Engineer: The target is a DUF3343 domain-containing protein from Chloroflexota.
Target sequence: MESLYGVVLFHSTSHTLRAEKVLQKAGISCKLIPVPRHLSSDCGVCLRIKRADKEVVRRVLEAARLEIEGVHEI
Starting nanobody: EVQLQASGGGLVQAGGSLRLSCAASRSITNVIMQGWYRQAPGKQRELVASIYSNGSTDYPDSVKGRFAISRDNAENTVYLQMNSLKPEDTAVYYCNTLLRNLRHFWGQGTQVTVSS
Everything said here about structures and outcomes is a plausible but untested prediction from a structural model, not a measurement.

The first candidate carries two swaps, I32M in CDR1 and R100W in CDR3, with residues numbered straight along each chain. What do the old residues do?

Analyst: I32 packs against A26 and V60 on two of the target's helices. R100 has no lasting contact with the target. With both swaps in, the candidate ranks far worse, so the starting nanobody remains the working design. The model finds no docked position it trusts, so there are no new contacts to read. Trading a charged side chain for a large greasy one may upset the loop, but the pair can't be separated.

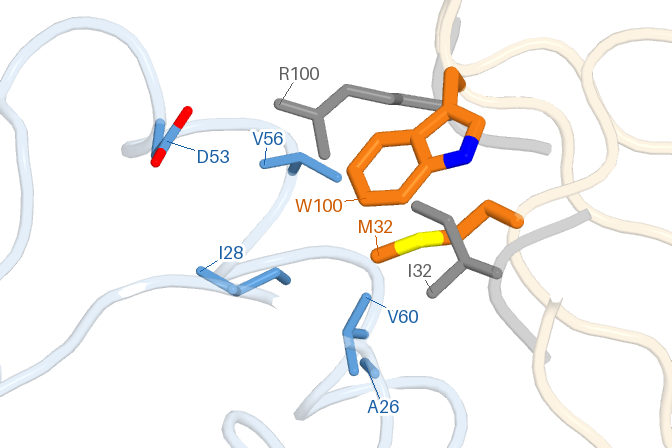
I32M and R100W in close-up, with the old side chains gray, the new ones orange, and the target's A26, I28, D53, V56 and V60 blue. Throughout, dashed lines are the polar contacts of just the one model drawn; some don't hold up in repeat predictions, and the text doesn't count them.

Engineer: Next is Y52F, a single swap in CDR2. It removes only the hydroxyl from the ring. What is Y52 touching?

Analyst: Y52 lies against the target's V22, K25 and A26, all on one helix. The candidate ranks about the same, and the working design stays as it is. F52 keeps all three contacts, and the binder's D58 picks up a salt bridge with the target's R18. Most likely the ring does the work in this setting and the hydroxyl adds little.

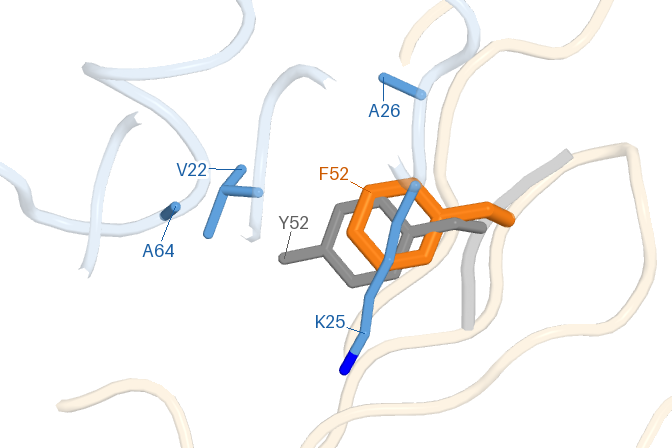
Y52F beside the target's V22, K25, A26 and A64.

Engineer: Now a candidate with M33T in CDR1 and L98R in CDR3. M33 packs on the target's A63, and L98 on its R59 and V60. How does it do?

Analyst: It ranks far worse and is dropped. The model no longer commits to a docked arrangement, so neither T33 nor R98 has contacts worth reporting. One plausible problem is charge: R98 would sit close to the target's R59, and like charges repel. M33T also gives up a greasy side chain, and nothing here tells the two effects apart.

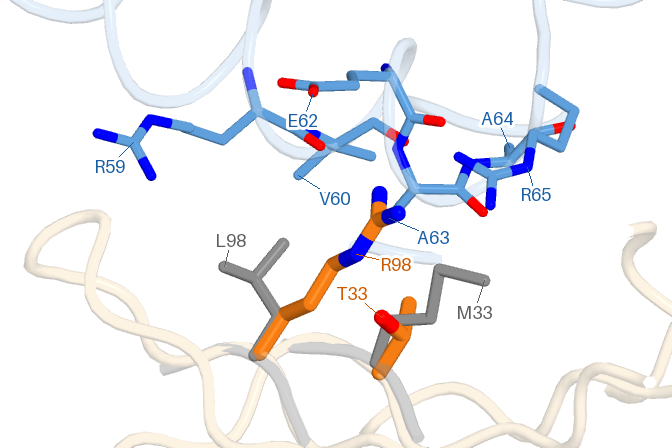
M33T and L98R laid onto the earlier design's pose, near the target's R59, V60, E62, A63, A64 and R65.

Engineer: Back to CDR2 with Y52W. It is still aromatic, but larger. The old Y52 contacts are V22, K25 and A26, as before. Does the extra size help?

Analyst: No, the candidate ranks far worse, and the working design keeps Y52. With W52 the predicted docking becomes too uncertain to interpret. Since F52 is tolerated here and W52 is not, the likely issue is bulk: the double ring may be too big for the space that a single ring fills.

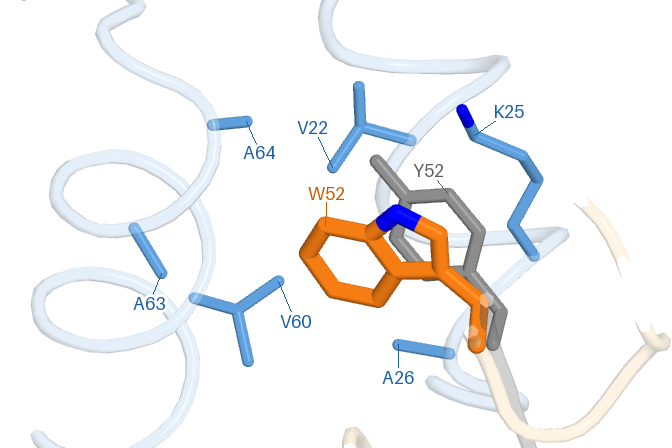
Y52W beside the target's V22, K25, A26, V60, A63 and A64.

Engineer: The next swap is L98Y, alone, in CDR3. L98 packs on the target's R59 and V60. Could a tyrosine cover them better?

Analyst: It ranks far worse, and L98 stays. Again the model offers no trustworthy placement. Tyrosine is bulkier than leucine and carries a polar group, and either feature could be out of place against V60. This swap is on its own, so the drop belongs to position 98.

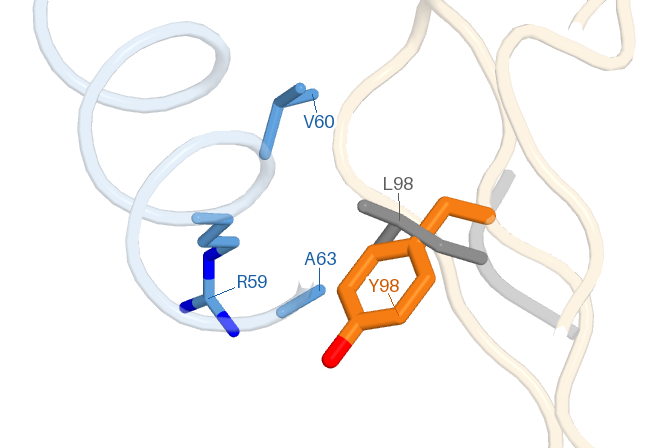
L98Y beside the target's R59, V60 and A63.

Engineer: This candidate pairs S56D in CDR2 with H104Q near the end of CDR3. What do S56 and H104 contribute?

Analyst: S56 packs on the target's K25, while H104 only grazes its R59. The candidate ranks better, and both swaps carry forward into the working design. D56 still packs on K25, and Q104 has no lasting contact. A negative side chain beside a positive lysine is a sensible reason for the gain, though the swaps arrive together and the credit can't be assigned.

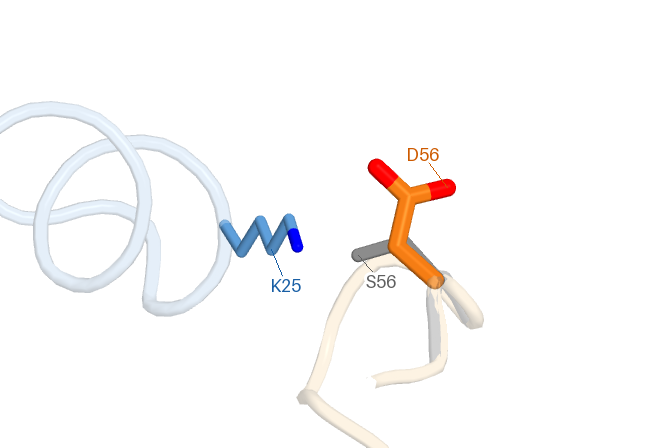
S56D beside the target's K25.

Engineer: On that new working design comes M33F in CDR1. M33 now packs on the target's A63 and A64. What does a ring do there?

Analyst: The candidate ranks better, and F33 joins the working design. The ring packs on V60 as well as A63 and A64. Nearby, the binder's S53 gains a hydrogen bond to the backbone of K25, and N54 forms a backbone-to-backbone one with the same residue. There are losses too: I32 no longer packs on A26, and R45 gives up a backbone hydrogen bond to R65. The likely benefit is a larger greasy surface against a greasy patch.

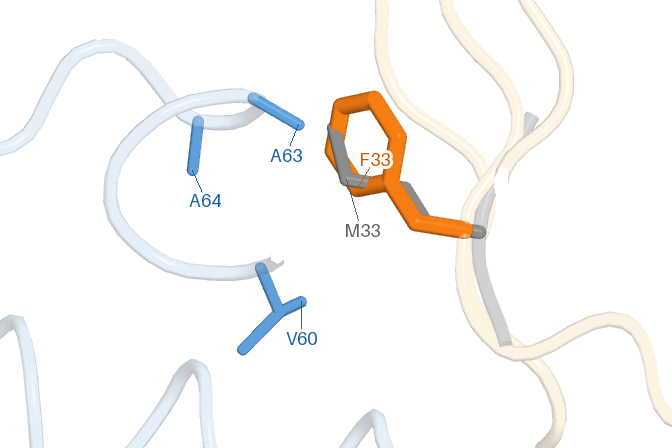
M33F beside the target's V60, A63 and A64.

Engineer: Y52I is next, replacing the CDR2 ring with a branched aliphatic side chain. Y52 still rests on V22, K25 and A26. Is greasiness enough?

Analyst: Apparently not: it ranks far worse, and Y52 is kept. The whole predicted pose changes, and I52 ends up on the target's R59, V60 and A63 instead. Isoleucine lacks the flat ring that covers V22, K25 and A26, which may be why the original placement is no longer preferred.

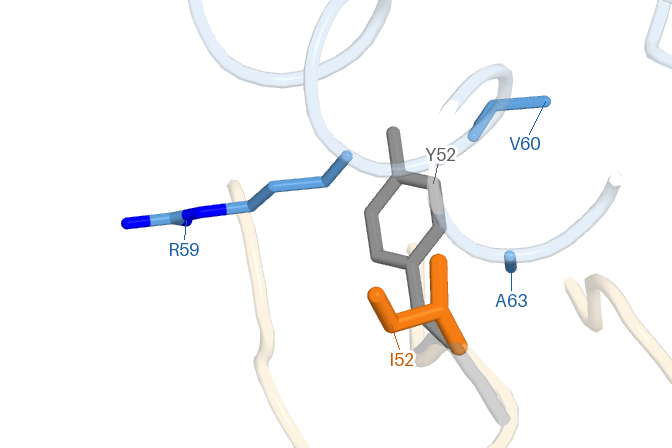
Y52I, with the old binder laid onto the new pose, near the target's R59, V60 and A63.

Engineer: Two CDR2 swaps now, Y52Q and N54A. Y52 has its usual three contacts. N54 packs on the target's K25 and shares the backbone-to-backbone hydrogen bond with it. What happens?

Analyst: The candidate ranks far worse, and the working design is unchanged. No dependable docked position emerges. Q52 is polar and has no ring, while A54 is too small to reach as far as asparagine. Either change could weaken the predicted grip around K25, and the pair doesn't show which matters more.

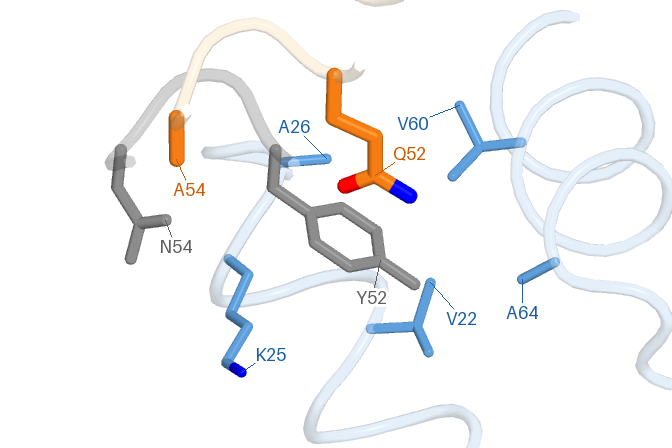
Y52Q and N54A beside the target's V22, K25, A26, V60 and A64.

Engineer: Y52F returns, this time with D56, Q104 and F33 already in place. Y52 touches the same three residues as before. Is the result the same too?

Analyst: Not quite. The candidate now ranks worse, so Y52 stays. F52 still packs on V22, K25 and A26. The binder's I32 gains packing on A26 and I28, while F33 loses V60. The contacts don't clearly explain the drop. The hydroxyl may matter more in this background than it does in the starting nanobody.

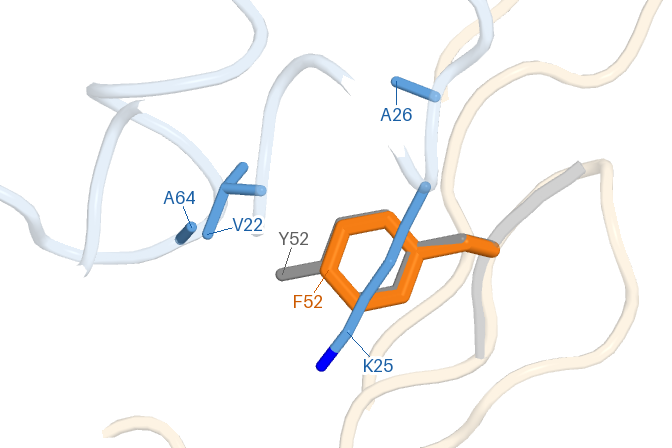
Y52F in the updated design, beside the target's V22, K25, A26 and A64.

Engineer: Next, F33Y in CDR1 together with L98F in CDR3. F33 packs on V60, A63 and A64, and L98 on R59 and V60. Both new residues are aromatic. Does that suit the site?

Analyst: It ranks far worse, and neither swap is kept. The model can't place this candidate with any assurance. Y33 would bring a hydroxyl to a greasy patch, and F98 would put a ring where leucine sits. L98Y alone also ranks far worse, so a ring at 98 is a reasonable suspect, but F33Y is never seen by itself.

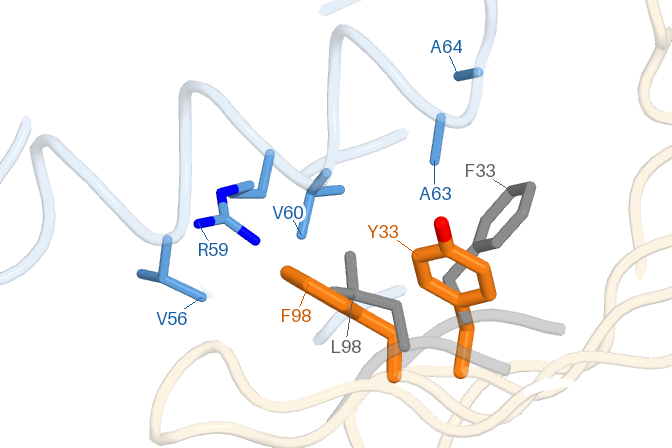
F33Y and L98F beside the target's V56, R59, V60, A63 and A64.

Engineer: Another CDR2 pair: Y52H and D58W. Y52 is in its usual place on the helix, and D58 just brushes the target's K25. What is the outcome?

Analyst: The candidate ranks far worse, and the working design carries on without it. Its docking is left unresolved. H52 is a smaller, more polar ring than tyrosine, and W58 replaces a negative charge near a lysine with neutral bulk. Both look unfavorable on simple chemistry, and their shares can't be split.

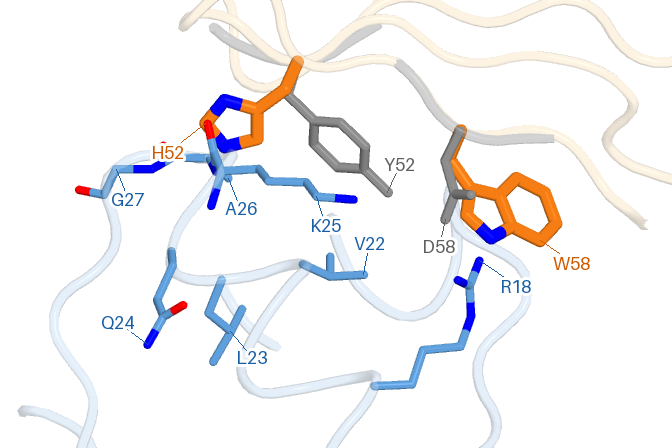
Y52H and D58W laid onto the earlier design's pose, near the target's R18, V22, L23, Q24, K25, A26 and G27.

Engineer: Now F33E in CDR1 with L102F in CDR3. F33 covers V60, A63 and A64. L102 packs on the target's E55, V56 and R59, and its backbone hydrogen-bonds to R59. How does this pair fare?

Analyst: It ranks far worse, and both old residues remain. The model again gives no reliable pose. A negative charge at 33 would face V60 and two alanines, which offer it nothing to pair with, so F33E is an easy suspect. L102F may contribute as well.

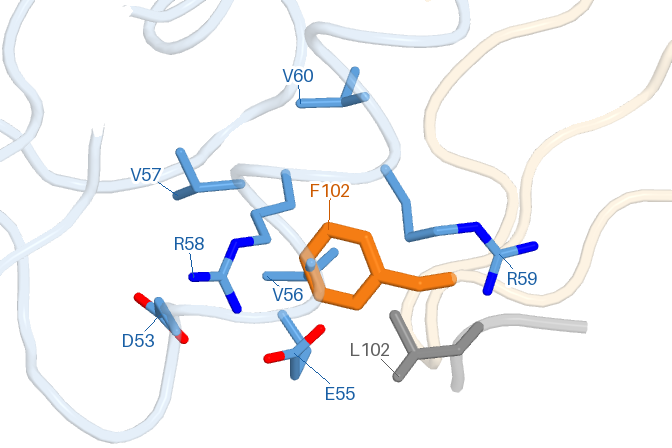
L102F laid onto the earlier design's pose, near the target's D53, E55, V56, V57, R58, R59 and V60.

Engineer: F33L comes alone. It keeps position 33 greasy but takes away the ring that sits on V60, A63 and A64. Is that a mild change?

Analyst: Far from it: the candidate ranks far worse, and F33 stays. L33 only skims A63. The framework suffers too, as the binder's Y37 loses its hydrogen bond to the backbone of A63 and its packing on R65, and L47 comes away from A64. Leucine is shorter than both phenylalanine and the original methionine, so it probably reaches too little of the patch.

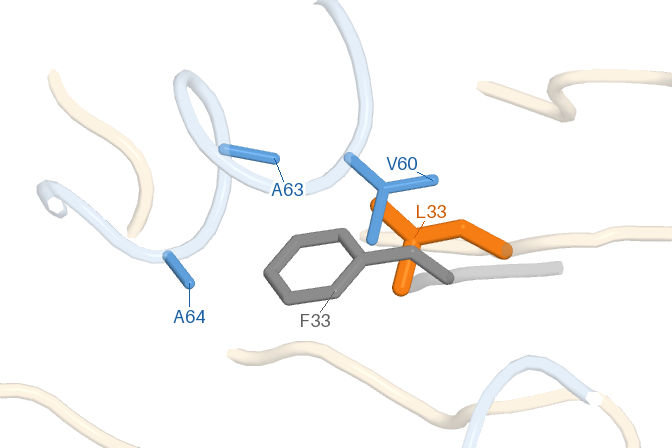
F33L beside the target's V60, A63 and A64.

Engineer: Two CDR3 residues shrink in this one, L98V and R100G. L98 packs on R59 and V60, and in the working design R100 makes a salt bridge with the target's D53. What follows?

Analyst: The candidate ranks far worse and is set aside. V98 makes only slight contact with R59 and A63, G100 scarcely meets V56, and the binder's L102 stops packing on R59. Losing a charge pair and some greasy reach together probably hurts, but the two can't be weighed separately.

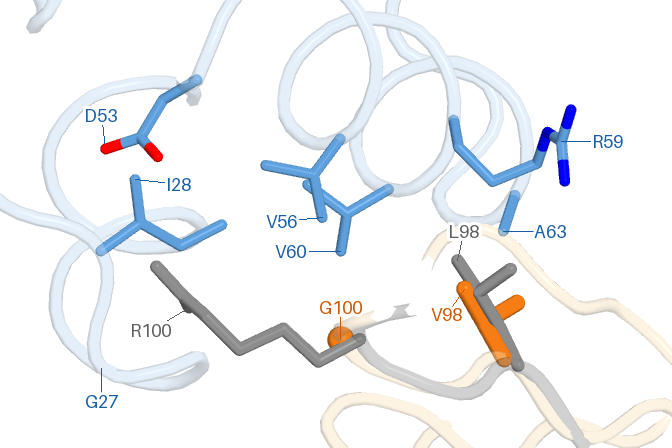
L98V and R100G beside the target's G27, I28, D53, V56, R59, V60 and A63.

Engineer: S53Q in CDR2 joins L102I in CDR3. S53 hydrogen-bonds to the backbone of K25 and A26. L102 has its packing on E55, V56 and R59, plus the backbone hydrogen bond to R59. Do these swaps help?

Analyst: Yes, the candidate ranks better, and both enter the working design. Q53 now packs on A26, in place of the serine's hydrogen bonds. I102 repeats every contact L102 had, and the binder's R100 gains a hydrogen bond to the backbone of G27. Glutamine's longer side chain may add useful cover, but the gain belongs to the pair.

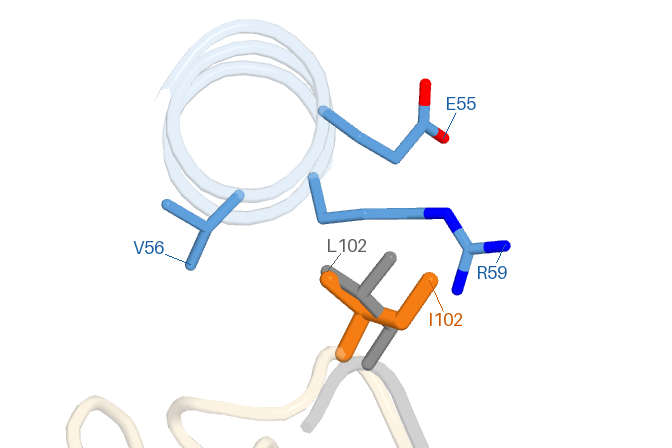
L102I beside the target's E55, V56 and R59.

Engineer: From there, Q53G and I102L. Q53 packs on A26, and I102 on E55, V56 and R59, with its backbone bonded to R59. Where does this land?

Analyst: It ranks worse, so Q53 and I102 stay. G53 has no side chain to offer and only brushes K25. L102 keeps E55, V56 and the backbone hydrogen bond but no longer packs on R59, while the binder's Q104 gains a hydrogen bond to R59. The lost packing may outweigh that gain, though the two swaps remain tangled.

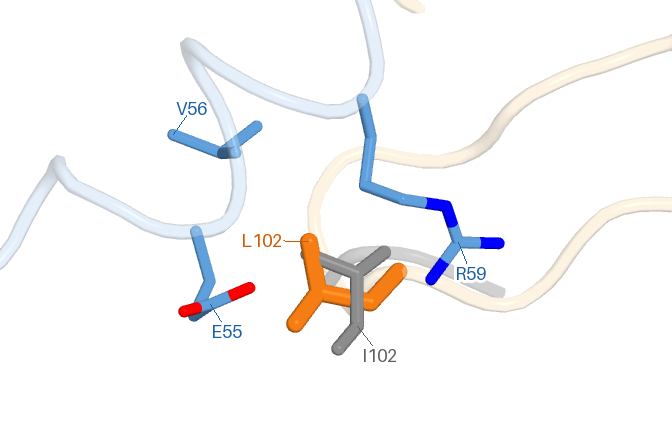
I102L beside the target's E55, V56 and R59.

Engineer: Which design is the overall best, then?

Analyst: It is the working design with F33, Q53, D56, Q104 and I102, and it ranks far better than the starting nanobody.
Final design: EVQLQASGGGLVQAGGSLRLSCAASRSITNVIFQGWYRQAPGKQRELVASIYQNGDTDYPDSVKGRFAISRDNAENTVYLQMNSLKPEDTAVYYCNTLLRNIRQFWGQGTQVTVSS

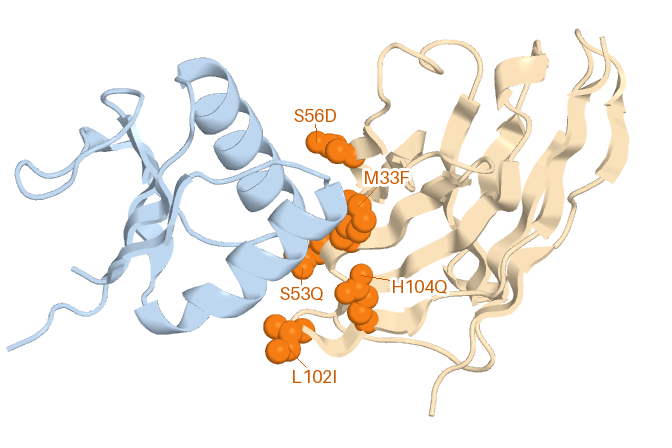
The whole final complex, with the target pale blue, the binder pale orange, and the side chains that differ from the start as orange spheres.

Engineer: What does this target want from a binder?

Analyst: The predictions favor a greasy core with polar and charged contacts around it. At 33, phenylalanine suits the patch of V60, A63 and A64. It ranks above methionine, and leucine alone is far worse. Threonine, tyrosine and glutamate also fail there, but only in pairs.

At 52, the predictions favor tyrosine on V22, K25 and A26. Phenylalanine ranges from equal to worse, while tryptophan and isoleucine are each far worse alone. Glutamine and histidine appear only in losing pairs.

At 98, leucine is the one to keep against R59 and V60. Tyrosine fails alone, and arginine, phenylalanine and valine fail in company. At 102, a mid-sized aliphatic residue, isoleucine or leucine, fits along E55, V56 and R59, with isoleucine favored only as part of a pair.

Around K25, aspartate at 56 and asparagine at 54 look useful, and glutamine at 53 adds packing on A26, though no swap at these positions is tested alone. R100 seems worth keeping for its polar contacts, with the same caution. Y37 and L47 support the A63 to R65 end and are never changed directly.

What to avoid, on these predictions, is oversized or ringless side chains at 52, a tyrosine at 98, and a shortened side chain at 33. Placing a positive charge by R59, or a negative one on the greasy patch, also looks risky, though each is seen only alongside another swap.